# Reading a Minibinder Interface on an NTF2 Family Protein

An arginine sits on a helix of our target, where it meets a tyrosine, an isoleucine and a glutamate from the starting binder. The target is a nuclear transport factor 2 (NTF2) family protein from Sphingomicrobium, possibly one domain of it, and the binder is a 65-residue helical miniprotein. Every structure and binding effect here is computed, and none has been measured.

Target sequence: MLSLLVAAISVPPPPPGDDRSAILATVTEVLDALMVGDAETARAHFAPEAIFPIVDARGAETRVVTLDLDAVLGFEREGLHQEPLGIPTVFQDGALAQVWVPYSFWVDGVKQHCGIDNATLVEQDGEWKITQMAFTMNSLDTCDALGAPTVANPDKVTP

Starting binder: MLSEEAKKFLEEFEKKYKDVSETAPRIIRRILIYADEKAPEEERRKIFEEAVEYLEKKGKIKKKE

The predicted pose of the binder on its target:
């Protein structure tokens, strides 16, 4: 490939994206789908090889396990599940993004645990896909220091 | 708590758009909170407008009328 061929591919690259809204929307849509057991909608937002490193720090020793997408999408759900988010941090470099956000997890209005959701995303073919959703599971007495939401439904939009 | 700018934007948004998905209100609120808490003040309006543009492009909201 010569410099003339580079000039023949003279359409300038698009400017670096600022896709923070799309990135946060993707994470939100995934969490909403997971909470109601909508596996089809959830799967659409993951890369097929997505992994879920889980750091469970609630017991005497921290336990780490990594699940694949099929395991996560196959969980049975009973009751009303809610995972409100605290204030997210979003980083992006082109087609790579990361979201780091405190969360709390609730079943039927009862807080179960809290932690950090840490999503890695890539953009392919105009779509953001999550390649990894790592999260911690922390005991309830740590939730305030993390910035985890103190109510199950803080994200209501007033009609 | 949303800033006054974000509250006014949300009010204007709700006059112009209807949700076509259950998750769209949660998306807009989370983006507004991010913009209020993490973005420079001069970027907030741009982020708010980009959120609406994204949701409309994805068919998650539609203009009323």
């Amino acid at each position: 490939m010569l410099s003339l061929l580079v000039a023949a591919i003279s359409v300038p690259p698009p400017p670096p994206g600022d896709d923070r809204s799309a990135i946060l929307a993707t994470v939100t849509e995934v969490l909403d789908a997971l909470m109601v057991g909508d596996a089809e909608t959830a799967r659409a937002h993951f890369a097929p090889e997505a992994i879920f490193p889980i750091v469970d720090a609630r017991g005497a020793e921290t336990r780490v396990v990594t699940l694949d997408l099929d395991a996560v999408l196959g969980f049975e759900r009973e009751g009303l599940h809610q995972e409100p988010l605290g204030i997210p941090t979003v980083f992006q470099d082109g087609a790579l993004a990361q979201v780091w956000v405190p969360y709390s997890f609730w079943v039927d209005g009862v807080k179960q645990h809290c932690g950090i959701d840490n999503a890695t995303l890539v953009e392919q073919d105009g779509e953001w896909k999550i390649t990894q959703m790592a999260f911690t599971m922390n005991s309830l007495d740590t939730c305030d220091a993390l910035g985890a939401p103190t109510v199950a439904n803080p994200d209501k939009v007033t009609p | 708590m949303l800033s006054e700018e974000a509250k006014k934007f949300l009010e204007e948004f709700e006059k112009k758009y209807k949700d076509v998905s259950e998750t769209a209100p949660r998306i807009i609120r989370r983006i507004l909170i991010y913009a209020d808490e993490k973005a420079p003040e001069e970027e907030r309006r741009k982020i708010f407008e980009e959120a609406v543009e994204y949701l409309e492009k994805k068919g998650k909201i539609k203009k009323k009328e």

That arginine is the target's R20. The binder's second helix lies across the target's helical face from R20 to D32 and reaches the loop from L85 to P88. Its third helix runs past the target's D18, R20 and A25.

Each trial alters the working design, meaning the best so far. Changes always refer to binder residues.

## Trial 1

Problem: Rate L2F + E37A for predicted binding: helps, hurts, or neutral?

Solution: It helps, and both changes are carried forward. Position 2, in the binder's opening loop, has no steady target contact either way. On helix 2, A37 rests against the target's I87 as the glutamate did. Removing a charge beside a greasy side chain may be the benefit, but neither change is tested alone.

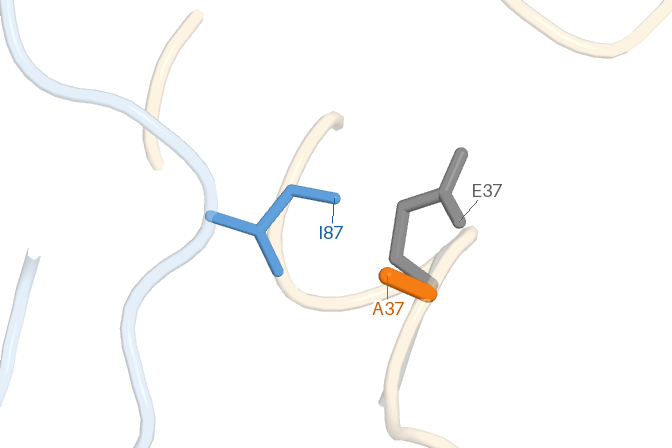
E37A beside the target's I87, with the old side chain gray, the new one orange and target residues blue. The close-ups each come from a single predicted structure, whose polar contacts are dashed; a bond that most other predictions lack is treated as absent in the text.

## Trial 2

Problem: Does R30Q weaken the modelled interaction?

Solution: No, it is essentially unaffected, and R30 stays. On helix 2, the arginine hydrogen-bonds to the target's T28 and touches L85. Glutamine keeps L85, adds P88 and bonds to the G86 backbone, while the binder's T23 loses its hold on the target's E29 and its bond to D32. Gains and losses seem to cancel, suggesting that position 30 needs no positive charge.

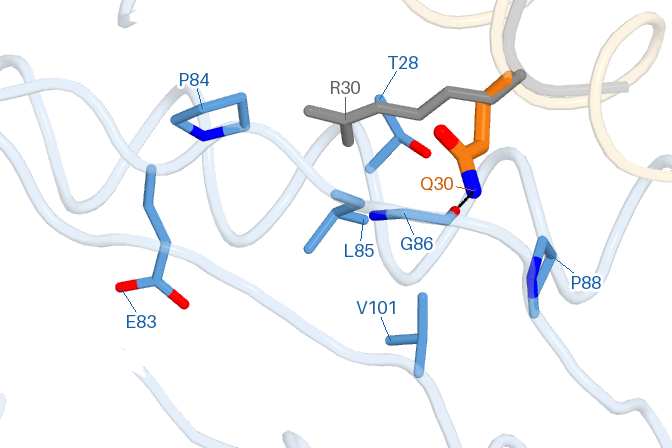
R30Q among target residues including T28, L85, G86 and P88.

## Trial 3

Problem: Is the K7A + A51V variant expected to bind less well than the working design?

Solution: Yes, much weaker binding is predicted. Position 7, on helix 1, stays clear of the target. On helix 3, A51 only grazes the target's S21, whereas valine presses against it and makes a backbone hydrogen bond. The binder's I47 loses its own backbone bond to S21, and K58 its salt bridge to the target's E127. Valine may nudge helix 3 out of place, though K7A could contribute.

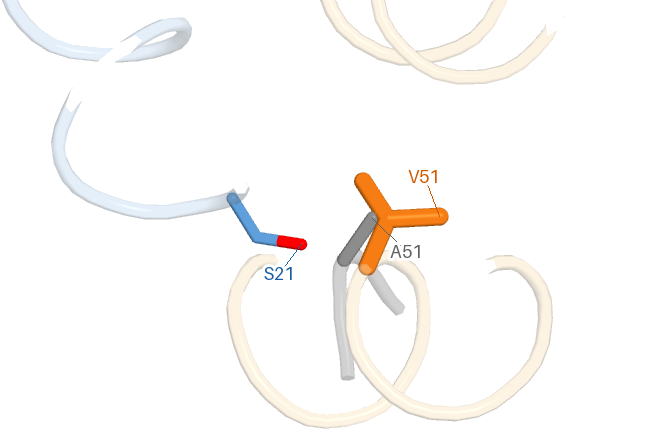
A51V next to the target's S21.

## Trial 4

Problem: Up, down, or flat: predicted binding after I31Y + E50V?

Solution: Far down, with no reliable bound arrangement. In the working design, I31 on helix 2 nestles against the target's S21 and L24, and E50 on helix 3 sits near the target's D18. Tyrosine may be too large for the isoleucine's place, but the two changes cannot be separated.

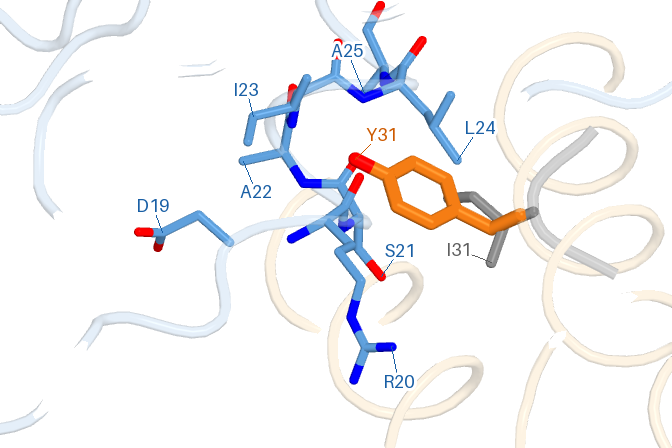
I31Y laid onto the earlier design's pose, near the target's S21, L24 and A25.

## Trial 5

Problem: Suppose someone swapped in I27F. Would that be a predicted upgrade?

Solution: No, a large downgrade. I27, on helix 2, fits against the target's A25, T28 and E29. Phenylalanine instead meets S21, L24 and A25, and the pose shifts. The binder's E50 gains a salt bridge to the target's R20, but T23 loses its contact with E29 and its bond to D32. The ring appears too bulky for this spot between helices.

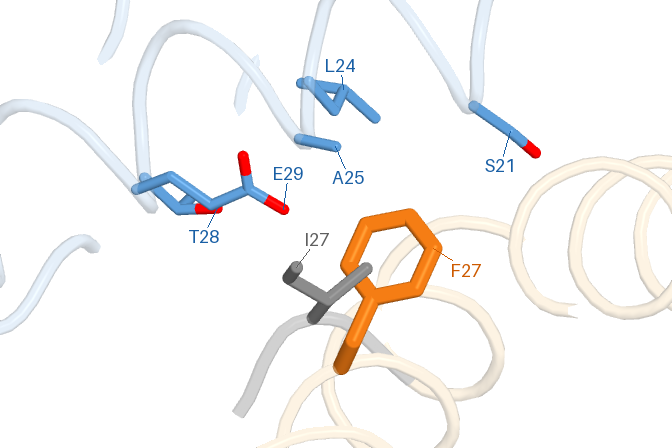
I27F with the target's S21, L24, A25, T28 and E29.

## Trial 6

Problem: Rate K38I + K46N for predicted binding: helps, hurts, or neutral?

Solution: It hurts. On helix 2, isoleucine keeps K38's contact with the target's I87 but cannot supply its hydrogen bond to T89. On helix 3, asparagine gives up K46's salt bridge to the target's D18 and finds no lasting partner. Either polar loss could matter.

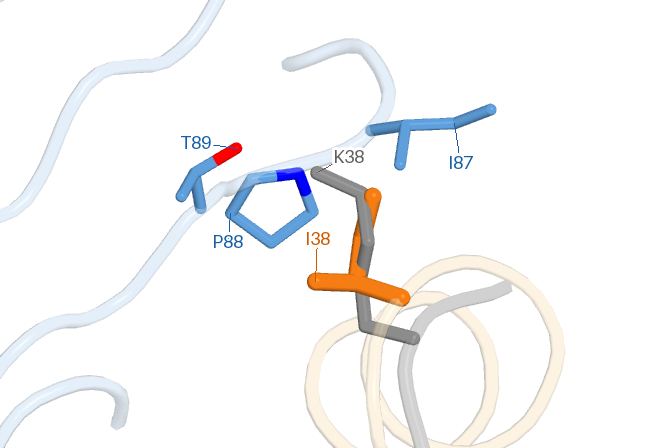
K38I beside the target's I87, P88 and T89.

## Trial 7

Problem: Does I27R + K46F weaken the modelled interaction?

Solution: Yes, severely, and the binder has no dependable placement. Arginine puts a long, charged chain where I27 fits against the target's A25 and T28, while phenylalanine cannot replace K46's salt bridge to the target's D18. Crowding at 27 would agree with trial 5, although this pair does not isolate it.

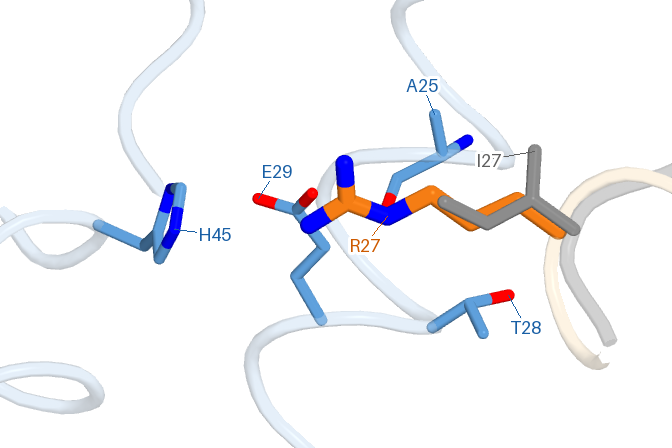
I27R laid onto the earlier design's pose, with the target's A25, T28, E29 and H45.

## Trial 8

Problem: Would the A51S variant be predicted to bind less well than the working design?

Solution: Yes, weaker binding is expected. Serine skims the target's S21 just as alanine does, but the binder's I47 again loses its backbone bond to S21. With trial 3, this suggests that helix 3 has little room for anything beyond a methyl group here.

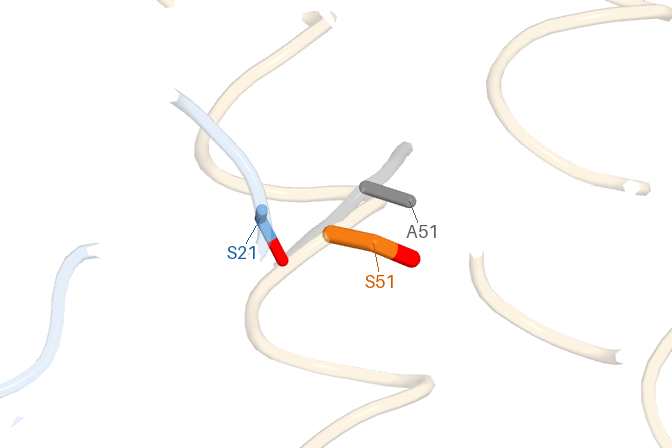
A51S next to the target's S21.

## Trial 9

Problem: Up, down, or flat: predicted binding after I31F + A51L?

Solution: Sharply down, and where the binder sits becomes uncertain. Both I31 and A51 face the target's S21, and both replacements are larger. Overfilling is a reasonable inference, consistent with the earlier trials at these positions, though the blame cannot be divided.

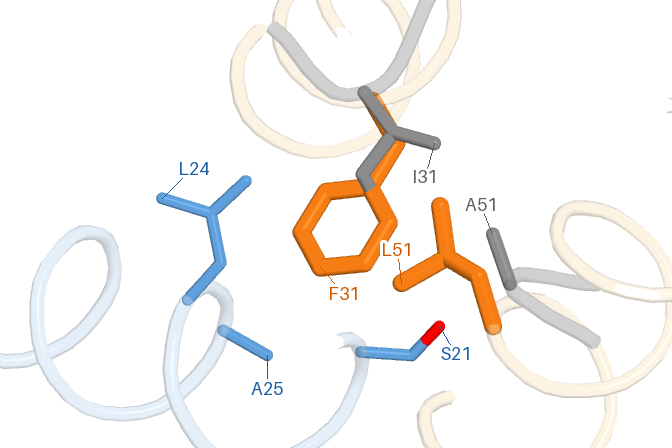
I31F + A51L near the target's S21, L24 and A25.

## Trial 10

Problem: Suppose someone swapped in K38N. Would that be a predicted upgrade?

Solution: Yes, an upgrade, and N38 joins the working design. Lysine touches the target's I87 and bonds to T89, while the shorter asparagine bonds to the P88 backbone. A compact amide may hold this loop with less loss of flexibility.

Other contacts rearrange too. The binder's E50 now pairs with the target's R20, Y34 and E43 lose their polar links to that arginine, and K46 lets go of the target's D18.

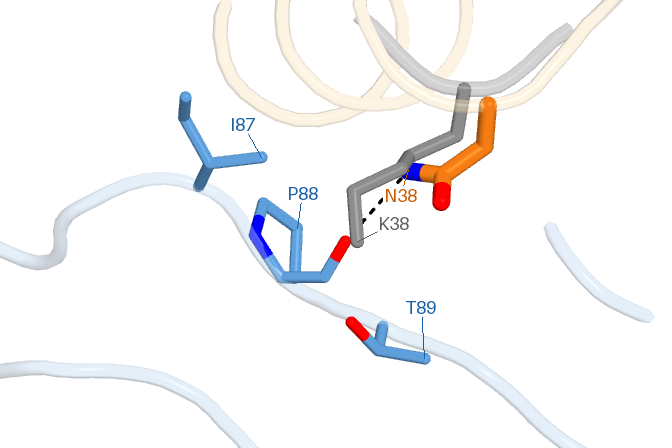
K38N beside the target's I87, P88 and T89.

## Trial 11

Problem: Rate R29M + N38D for predicted binding: helps, hurts, or neutral?

Solution: It hurts badly, leaving no trustworthy pose. Methionine removes the positive charge of R29, on helix 2, which brushes the target's D155. Aspartate has asparagine's shape but cannot donate a hydrogen bond to the backbone carbonyl of the target's P88. Either could be responsible.

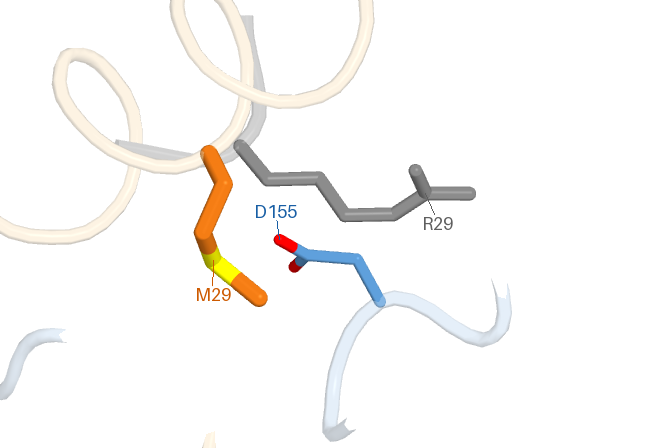
R29M laid onto the earlier design's pose, near the target's D155.

## Trial 12

Problem: Does I27V weaken the modelled interaction?

Solution: No, it is about the same, and I27 stays. Valine touches the target's A25 and T28 just as isoleucine does. A compact, branched hydrophobic side chain seems to be enough.

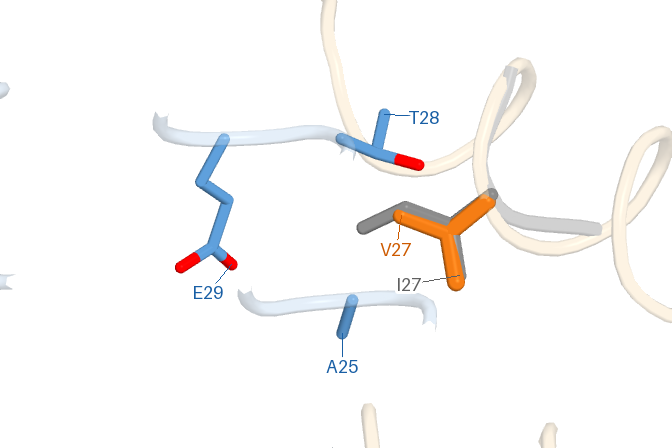
I27V with the target's A25, T28 and E29.

## Trial 13

Problem: Is the E50D variant expected to bind less well than the working design?

Solution: No, better binding is predicted, and D50 is kept. Locally this looks unpromising, since a salt bridge to the target's R20 gives way to a like charge near its D18. However, the binder's Y34 and E43 regain their polar links to R20, and K46 pairs with D18 again. The shorter acid may leave the arginine free for better partners.

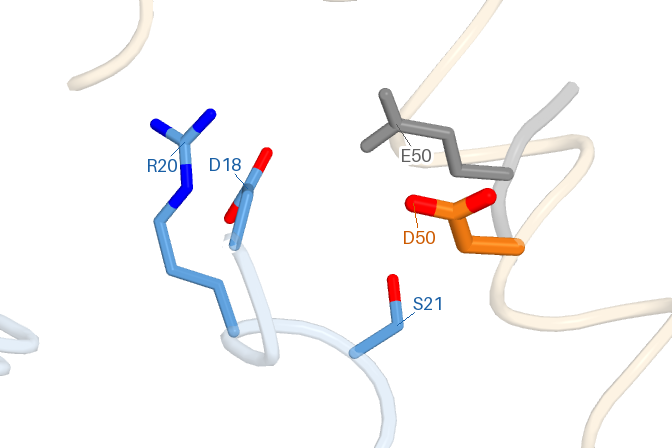
E50D with the target's D18, R20 and S21.

## Trial 14

Problem: Up, down, or flat: predicted binding after R29E + D50I?

Solution: Far down. R29 lies against the target's D155 and bonds to its backbone, whereas glutamate sets one negative charge beside another. I50 scarcely reaches the target's S21. Helix 3 also loses its links from K46 to D18, I47 to S21 and Y54 to E29. Repulsion and a disturbed helix are both plausible causes.

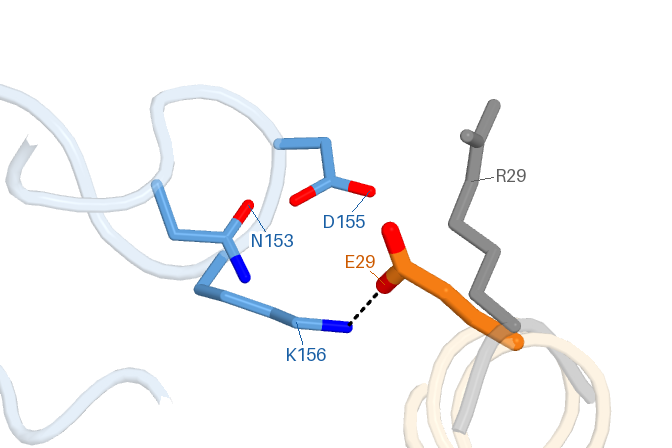
R29E near the target's N153, D155 and K156.

## Trial 15

Problem: Suppose someone swapped in R30L + I47L. Would that be a predicted upgrade?

Solution: Yes, an upgrade, and both are carried forward. L30 gives up the hydrogen bond to the target's T28 and settles among L24, L85 and P88, a nonpolar patch well suited to leucine. The binder's R29 gains a bond to the L85 backbone and contact with P154. On helix 3, L47 keeps isoleucine's contacts with the target's R20 and S21. The visible gains centre on position 30, but neither change is isolated.

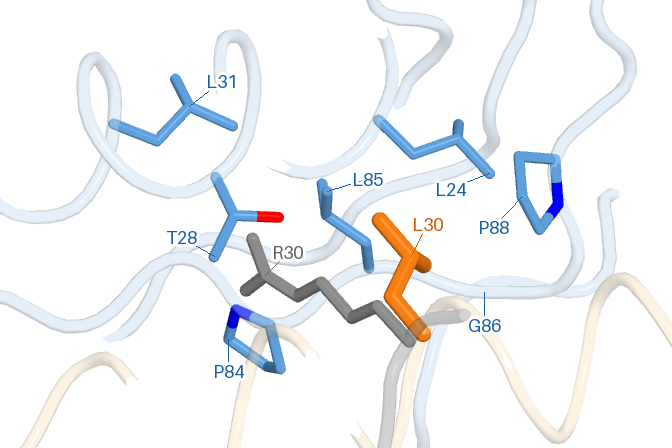
R30L among target residues including L24, T28, L85 and P88.

## Trial 16

Problem: Rate T23S + L47V for predicted binding: helps, hurts, or neutral?

Solution: It hurts greatly. On helix 2, serine keeps T23's hydrogen bond to the target's D32 but loses the close fit against E29 and D32. V47 hardly reaches the target's R20 and lacks the backbone bond to S21. The binder's E43 and K46 lose their salt bridges too. Both changes trim a side chain, so lost packing is a likely explanation.

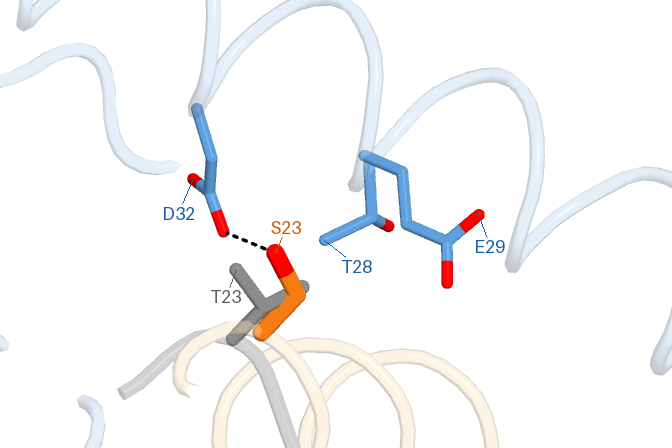
T23S with the target's T28, E29 and D32.

## Trial 17

Problem: With L30, L47 and D50 now present, does I27V weaken the modelled interaction?

Solution: No, it is again essentially unaffected, and I27 remains. Both side chains meet the target's A25 and T28, so isoleucine's extra carbon appears to add little here either.

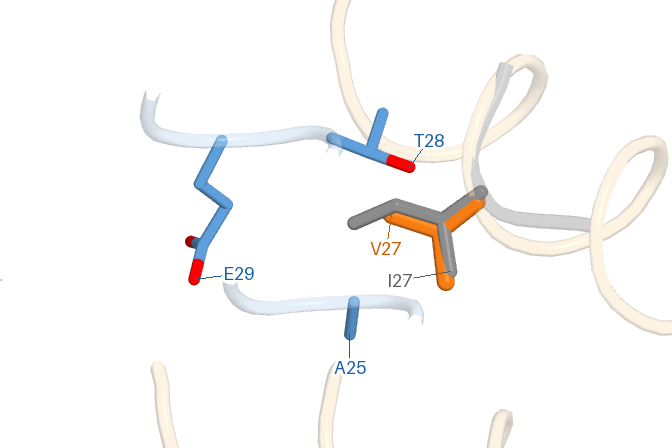
I27V beside the target's A25, T28 and E29.

## Trial 18

Problem: Would the R29I + N38W variant be predicted to bind less well than the working design?

Solution: Yes, far weaker binding is expected, with no clear docking position. Isoleucine cannot make R29's hydrogen bonds to the backbone of the target's L85 and P154. Tryptophan puts a large ring where N38 bonds to the P88 backbone. Either change could unseat helix 2.

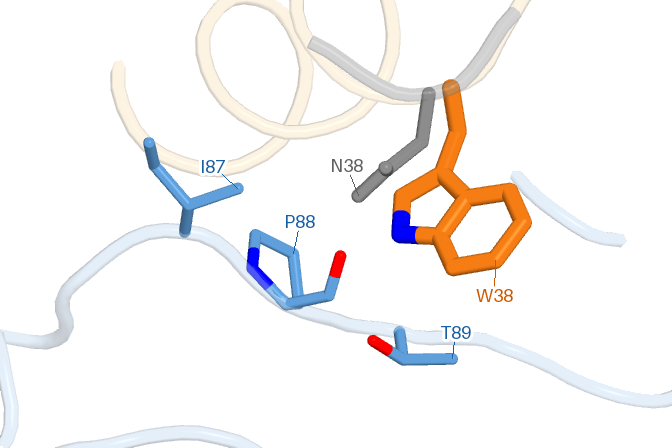
N38W laid onto the earlier design's pose, beside the target's I87, P88 and T89.

## What this target wants

The best design comes from trial 15 and carries L2F + R30L + E37A + K38N + I47L + E50D. It is predicted to bind far better than the start, with a confidently modelled interface.

Final binder: MFSEEAKKFLEEFEKKYKDVSETAPRIIRLILIYADANAPEEERRKLFEDAVEYLEKKGKIKKKE

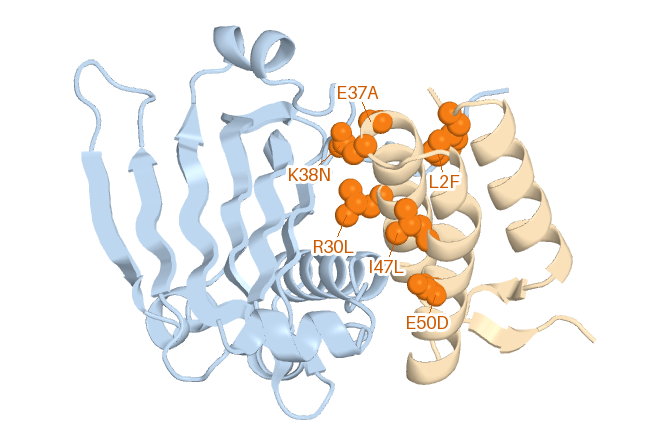
The final complex, with the target pale blue, the binder pale orange and side chains that differ from the start as orange spheres.

The predictions favor a closely fitted nonpolar centre on helix 2. That means isoleucine or valine at 27 against the target's A25 and T28, leucine at 30 among L24, L85 and P88, and isoleucine at 31 against S21 and L24. The binder's I33 and A37 cover the target's I87, and Y34 spans R20 to V90, though positions 33 and 34 are never varied.

Around that centre, they favor threonine at 23 for the target's D32, arginine at 29 near P154 and D155, and asparagine at 38 for the P88 backbone. On helix 3, the preferred arrangement has leucine at 47 against the target's R20, alanine at 51 facing S21, and a short aspartate at 50, with E43 and K46 paired to R20 and D18.

The clearest things to avoid are an aromatic ring at 27 and anything beyond alanine at 51. Rings at 31, loss of the arginine at 29, hydrophobic residues at 38 or 50, and trimming at 23 and 47 also fare poorly in the predictions, but only in paired changes, so each is a less certain warning.